Changing a minibinder against BacA

The target is the bacilysin biosynthesis protein BacA from Gammaproteobacteria.

Target sequence: MHLNDSYECARENIKDEKGLLIVANAYPNINEFYMDTKLKLLATFFYDTPLYGLVANKTLPDRPLYIASHPAPIPLIEELLPAGISVERIVKMSSTSAAAHAVAIGEVDIALTTEVAARIHNLDFVSPTRPIHMLWSVFASHIR

Starting binder, the first reference: MSEQEKRLAEKLREIYEQLEKELKGEKREEVETIVNLVRAALLIALAHGMDDVEIYVVPPDDPFSLIVDVDPKF

Structure prediction before any mutation:
Amino acid sequence: MHLNDSYECARENIKDEKGLLIVANAYPNINEFYMDTKLKLLATFFYDTPLYGLVANKTLPDRPLYIASHPAPIPLIEELLPAGISVERIVKMSSTSAAAHAVAIGEVDIALTTEVAARIHNLDFVSPTRPIHMLWSVFASHIR
Amino acid sequence: MSEQEKRLAEKLREIYEQLEKELKGEKREEVETIVNLVRAALLIALAHGMDDVEIYVVPPDDPFSLIVDVDPKF
Repeated sequence: MHLNDSYECARENIKDEKGLLIVANAYPNINEFYMDTKLKLLATFFYDTPLYGLVANKTLPDRPLYIASHPAPIPLIEELLPAGISVERIVKMSSTSAAAHAVAIGEVDIALTTEVAARIHNLDFVSPTRPIHMLWSVFASHIR
Repeated sequence: MSEQEKRLAEKLREIYEQLEKELKGEKREEVETIVNLVRAALLIALAHGMDDVEIYVVPPDDPFSLIVDVDPKF
């Protein structure tokens, strides 16, 4: 098994071997996998992501807050935001882990992140948590 | 148990051991998610008569795994 940092890296690494690539259908460039002539879609299935929620490092200040998030799950912020919190800005991050890190080092007040990243950075949830109900695709390389 | 099923069981055990070593228990929910995604992919491979395939996965705690437009430090 190969654990890759991105789907782009996994796609490059698979071209040298007979393999299967597992891709979340919410990945923004998934169309490039459907159109890749060296890949064949074999199957799809449903499986929930890890839990998402809003995290903070400390007591929140009494002012409009900076919230870090990857762009894709930003719509969850409105659902999860505790009552009485004003938002100054949503800061777009490259990953949910990067959003959690930004809170941990004091660059923002809150992050939308996963339970995994929250645990790594010793951050507490200030909101309920929920999964993303995700469709996953299995692409095969070197199939005739 | 068929030869293909024996190879599947062995491959899943190896993957579980690899993940326990690399992720060190602090990422248990991620390990469980990865193992279940890989199990599904290996069962699909078996159904298609494929063996000796390598599995490529990205950590499922960030399923969007793309560098998108990010705000500069504000």

All structures and binding changes here are computed predictions, not experimental observations.

If we make Y56F+F74Y, do we lose predicted affinity? Binder Y56 hydrogen-bonds to target E17 and the N13 backbone, while loop residue F74 rests against target Y66, V91 and V108.

Prediction: No, affinity is kept, and the reference stays. F56 loses those bonds but keeps its backbone pairing with target L20 and I22, and Y74 meets target V91 and M93. The hydroxyl at 56 seems dispensable.

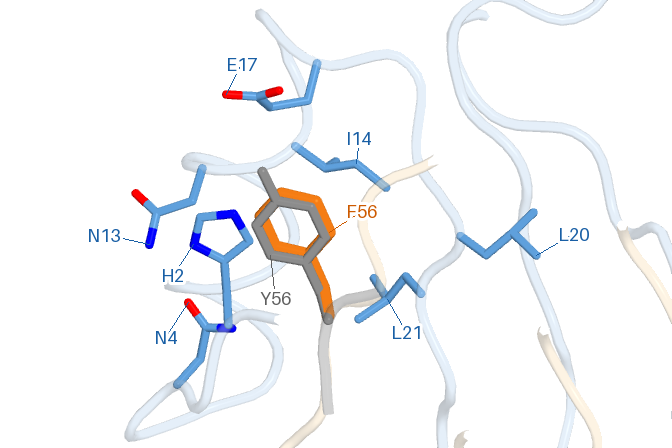
Y56F, old side chain gray and new orange, with target residues including N13 and E17 in blue. These views use one predicted model apiece and draw its polar contacts as dashes; the text counts only contacts that most of the models share.

Is the Y56W+P59A variant expected to bind the target worse? Strand residue Y56 lies against target H2, N13, I14 and L21, and loop residue P59 against target L3.

Prediction: Yes, worse. W56 keeps those neighbours, but A59 leaves target L3 and the binder shifts. The larger ring or the loss of proline's rigidity could be responsible.

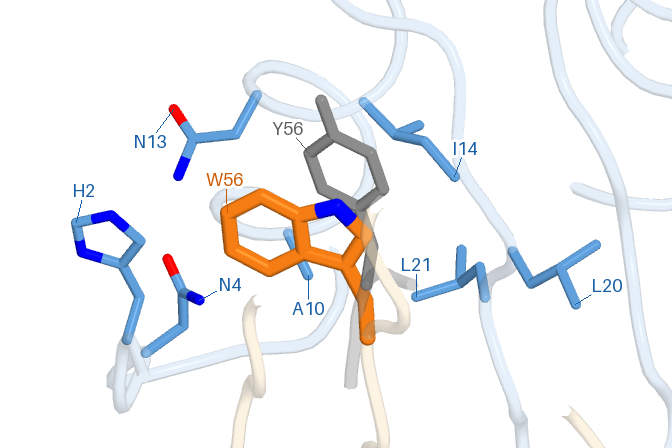
Y56W beside target H2, N13, I14 and L21.

What is your best estimate: does V58T strengthen, weaken or preserve binding? This loop valine touches target N4, S6 and Y7.

Prediction: Weakens, by this estimate. No reliable pose emerges to explain why. Threonine is about valine's size, so its polarity may be the problem.

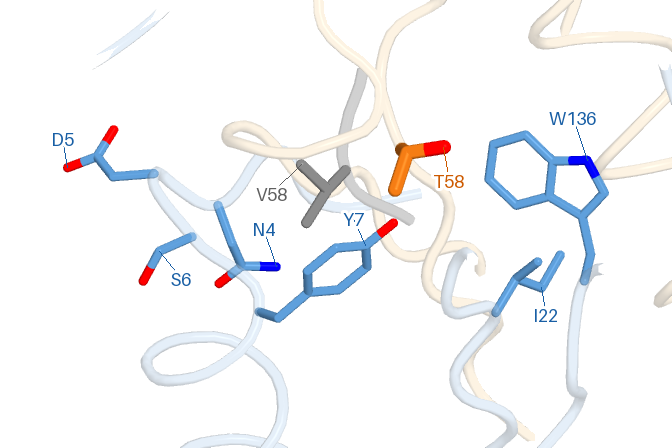
V58T near target N4, S6 and Y7.

Is I55V a stronger or weaker predicted binder than the reference? Strand residue I55 contacts target L20 and pairs with the target's H2 backbone.

Prediction: Neither, about on par, so I55 stays. Valine keeps both interactions and also touches target I22, suggesting that a smaller branched side chain suffices in this setting.

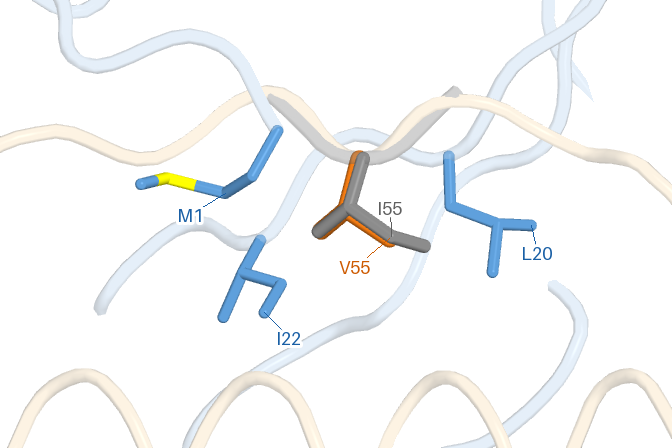
I55V among target M1, L20 and I22.

What happens to modelled affinity when T33A is introduced? T33, in the binder's second helix, leans on target Y47.

Prediction: Affinity holds steady, and the change is not kept. Alanine only grazes Y47, so the threonine contact probably contributes little.

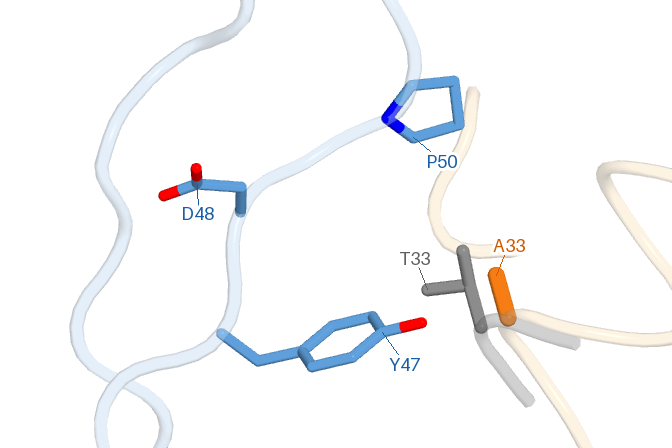
T33A beside target Y47, D48 and P50.

If we make I15L+V53Y, do we lose predicted affinity? I15, in the binder's first helix, touches target M1, and loop residue V53 touches target L20.

Prediction: Yes, affinity falls. Both contacts survive, and Y53 also reaches target K18. The contacts do not explain the loss, and neither change is tested alone.

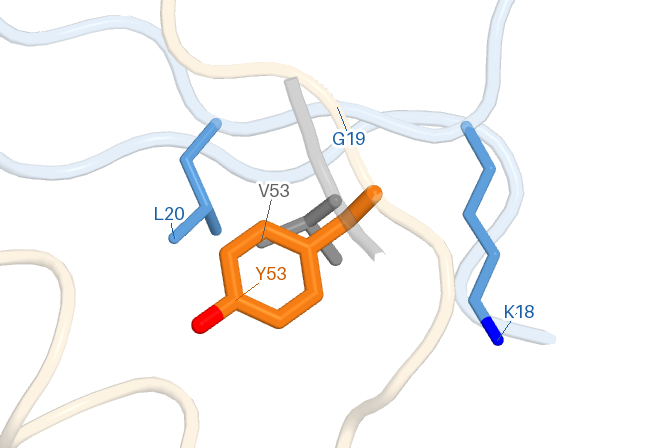
V53Y beside target K18, G19 and L20.

Is D52L+P60L expected to bind worse? In the binder's loops, D52 brushes target K18 and P60 sits against target W136.

Prediction: Yes, worse. L52 meets target G19 and L20, while L60 moves to target A26, A72 and M134. The binder shifts and its V53, V57 and V58 lose contacts, which may outweigh the new packing.

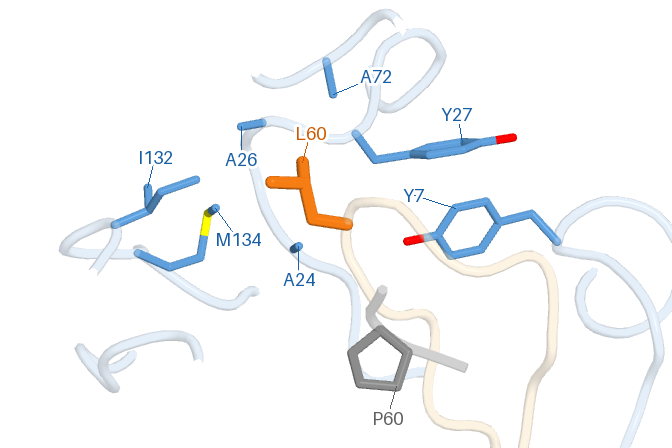
P60L near target A26, A72 and M134, with the old binder laid onto the new pose.

Would you estimate that Q4K+V70A strengthens, weakens or preserves binding? Q4, in the first helix, has no lasting target contact, and loop residue V70 touches target S94.

Prediction: Strengthens, by this estimate, and this candidate becomes the reference. Binder K4 still has no lasting contact, A70 meets target M93, and binder D61 gains a hydrogen bond to target S97. The smaller alanine may let the loop resettle, though the added charge could also matter.

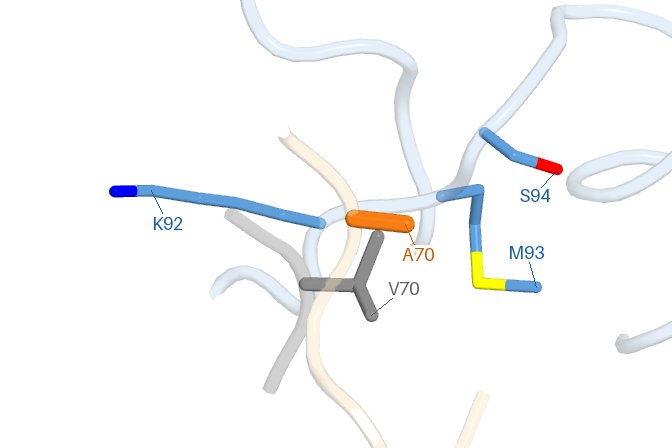
V70A beside target K92, M93 and S94.

Is V68G a stronger or weaker predicted binder than this reference? The loop valine makes no consistent contact with the target.

Prediction: Neither, about on par, so V68 stays. Glycine makes none either. The reference's salt bridge from binder D52 to target K18 disappears while hydrogen bonds form elsewhere, so that bridge appears replaceable.

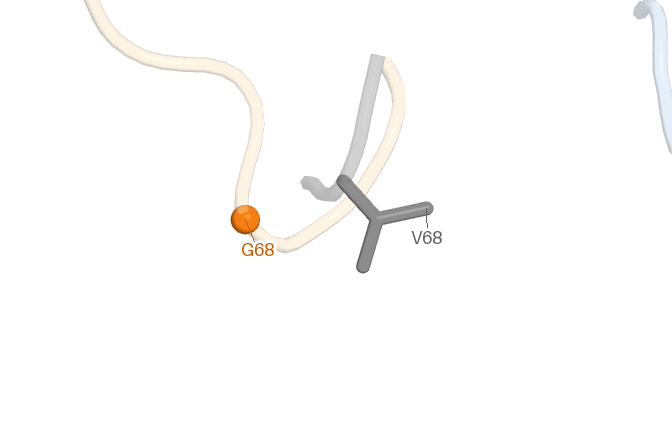
V68G, with the old binder laid onto the new pose and no target residue close enough to draw.

What happens to modelled affinity when T33R replaces the helical threonine that rests on target Y47?

Prediction: Affinity rises, and T33R joins the reference. Arginine lies against target Y47 and P50 and forms a salt bridge with target E115. Its length and positive tip plausibly suit this ring-lined patch with an acid nearby, even though binder K27 and E30 lose contact with target V116.

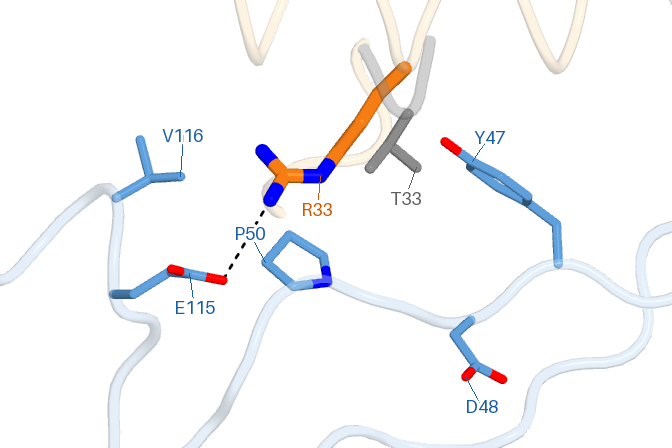
T33R with target Y47, P50 and E115.

If we make E22F+I55M, do we lose predicted affinity? E22, in the first helix, scarcely reaches target L3, and binder I55 now contacts target L20 and I22.

Prediction: Yes, affinity falls sharply. F22 settles against L3 and M55 keeps the isoleucine's partners, so the contacts offer little explanation. Losing a branched, strand-favoring residue or the glutamate's charge might contribute.

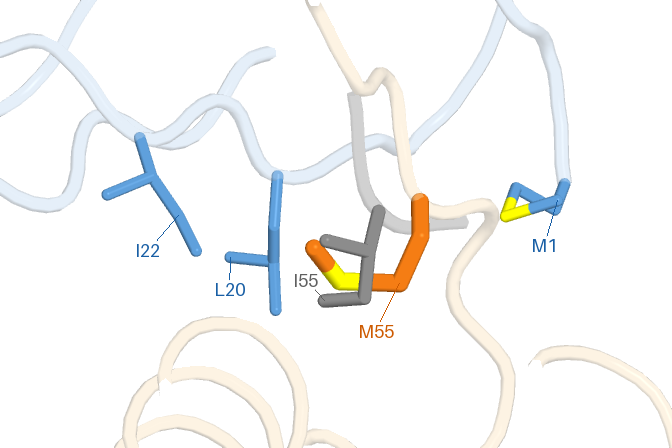
I55M among target M1, L20 and I22.

Is Q18I+L19W expected to bind worse? In the first helix, Q18 hydrogen-bonds to the backbone of target M1, and L19 touches target M1 and L3.

Prediction: Yes, far worse. The binder cannot be placed with confidence. Isoleucine cannot make that side-chain hydrogen bond and tryptophan may crowd the target's N-terminus, but both explanations are conjecture.

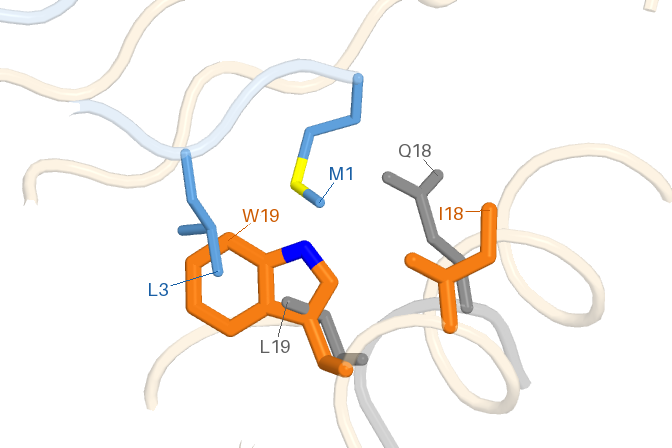
Q18I+L19W near target M1 and L3, with the variant laid onto the earlier design's pose.

By your best estimate, does E22K+D52A strengthen, weaken or preserve binding? Binder E22 skims target L3, and binder D52 forms the salt bridge with target K18.

Prediction: Weakens greatly, by this estimate, with no dependable pose. Alanine cannot form the bridge, but V68G loses it without net cost, so the charge reversal at 22 or the combined loss of acids may matter.

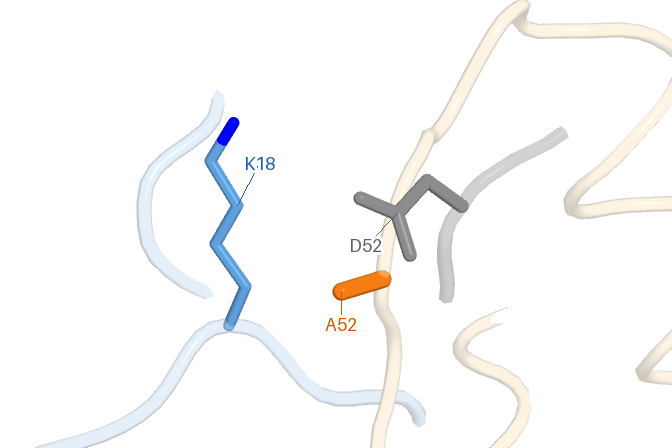
D52A beside target K18.

Is I55V, made in the present reference, a stronger or weaker predicted binder? Here I55 touches both target L20 and I22.

Prediction: Weaker. Valine keeps I22 and the backbone pairing but no longer reaches L20, as it does in the starting background. That may be why a previously neutral change now costs something.

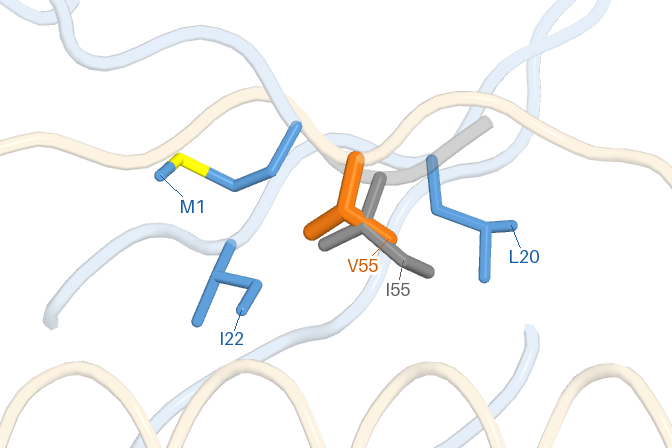
I55V with target M1, L20 and I22.

What happens to modelled affinity when R33H is introduced? Binder R33 lies along target Y47 and P50 and pairs with target E115.

Prediction: Affinity falls steeply. Histidine still touches Y47 and P50, but the salt bridge goes, as do contacts from binder P63 to target W136 and binder S65 to target Y7. A shorter, mostly neutral side chain seems a poor substitute for arginine.

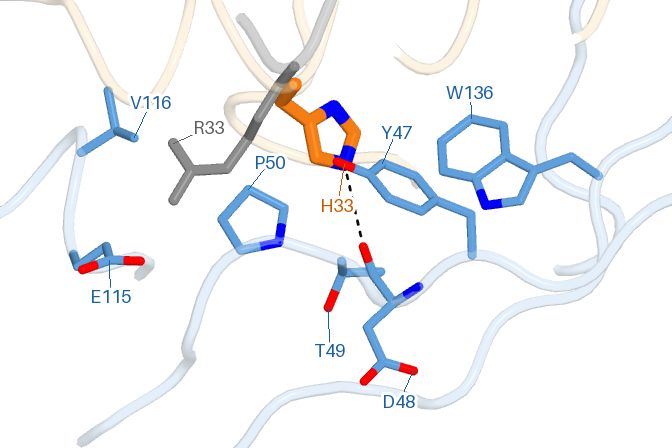
R33H with target Y47, P50 and E115.

If we make L37I+V57S, do we lose predicted affinity? L37, in the second helix, contacts target F45, Y47 and W136. V57, just past the binder's strand, touches target M1 and I22 and pairs with the backbone of target H2 and N4.

Prediction: No, we gain it, and this candidate becomes the reference. I37 keeps the aromatic contacts and adds target I22. S57 keeps the pairing and adds a hydrogen bond to the I22 backbone. Either the extra packing or the new polar bond could account for the gain.

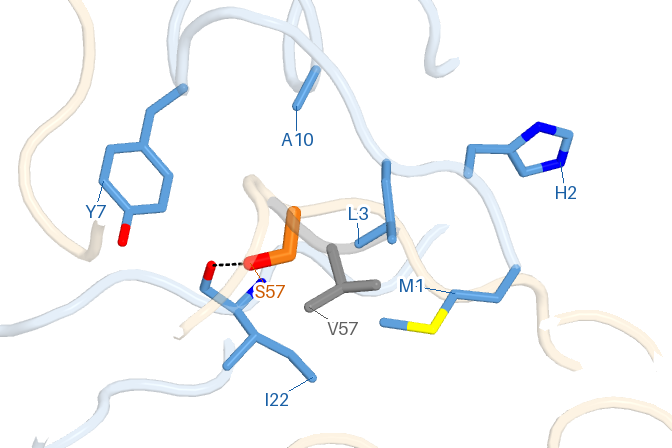
V57S near target M1, H2 and I22.

The best design carries Q4K+T33R+L37I+V57S+V70A. It is predicted to bind far better than the start, with a confidently modelled interface.

Final sequence: MSEKEKRLAEKLREIYEQLEKELKGEKREEVERIVNIVRAALLIALAHGMDDVEIYSVPPDDPFSLIVDADPKF

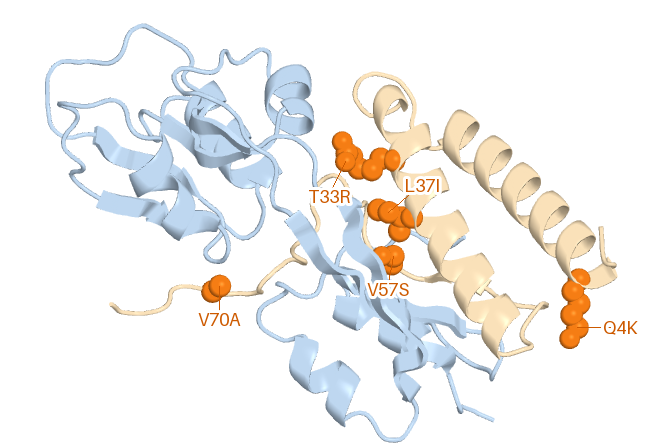
The final complex, target pale blue and binder pale orange, with side chains that differ from the start as orange spheres.

What does this target want from a binder? The predictions favor a helix that lays nonpolar I37, A40, A41 and I44 across target I22, F45, Y47, W136 and V138. At binder position 33, long, positive arginine does better than threonine or histidine. In the final model it hydrogen-bonds to the target's D48 backbone instead of pairing with E115, so its reach may count as much as any one partner.

The favored designs also pair binder residues 54 to 57 with the target's backbone at H2, N4, K18, L20 and I22. They keep isoleucine at 55, a tyrosine-sized ring at 56 and valine at 58. Serine at 57 is favored together with I37, and alanine at 70 together with K4. Binder I15, Q18 and L19 hold target M1, while binder F64, never varied, sits among target A26, H70, P73 and M134.

The predictions argue against threonine at binder position 58, histidine at 33 and removing the acids at 22 and 52 together. Larger side chains at 19, 22, 53, 56 and 60 also fare poorly, though each comes with a second change. Added contacts alone are no assurance of better predicted binding.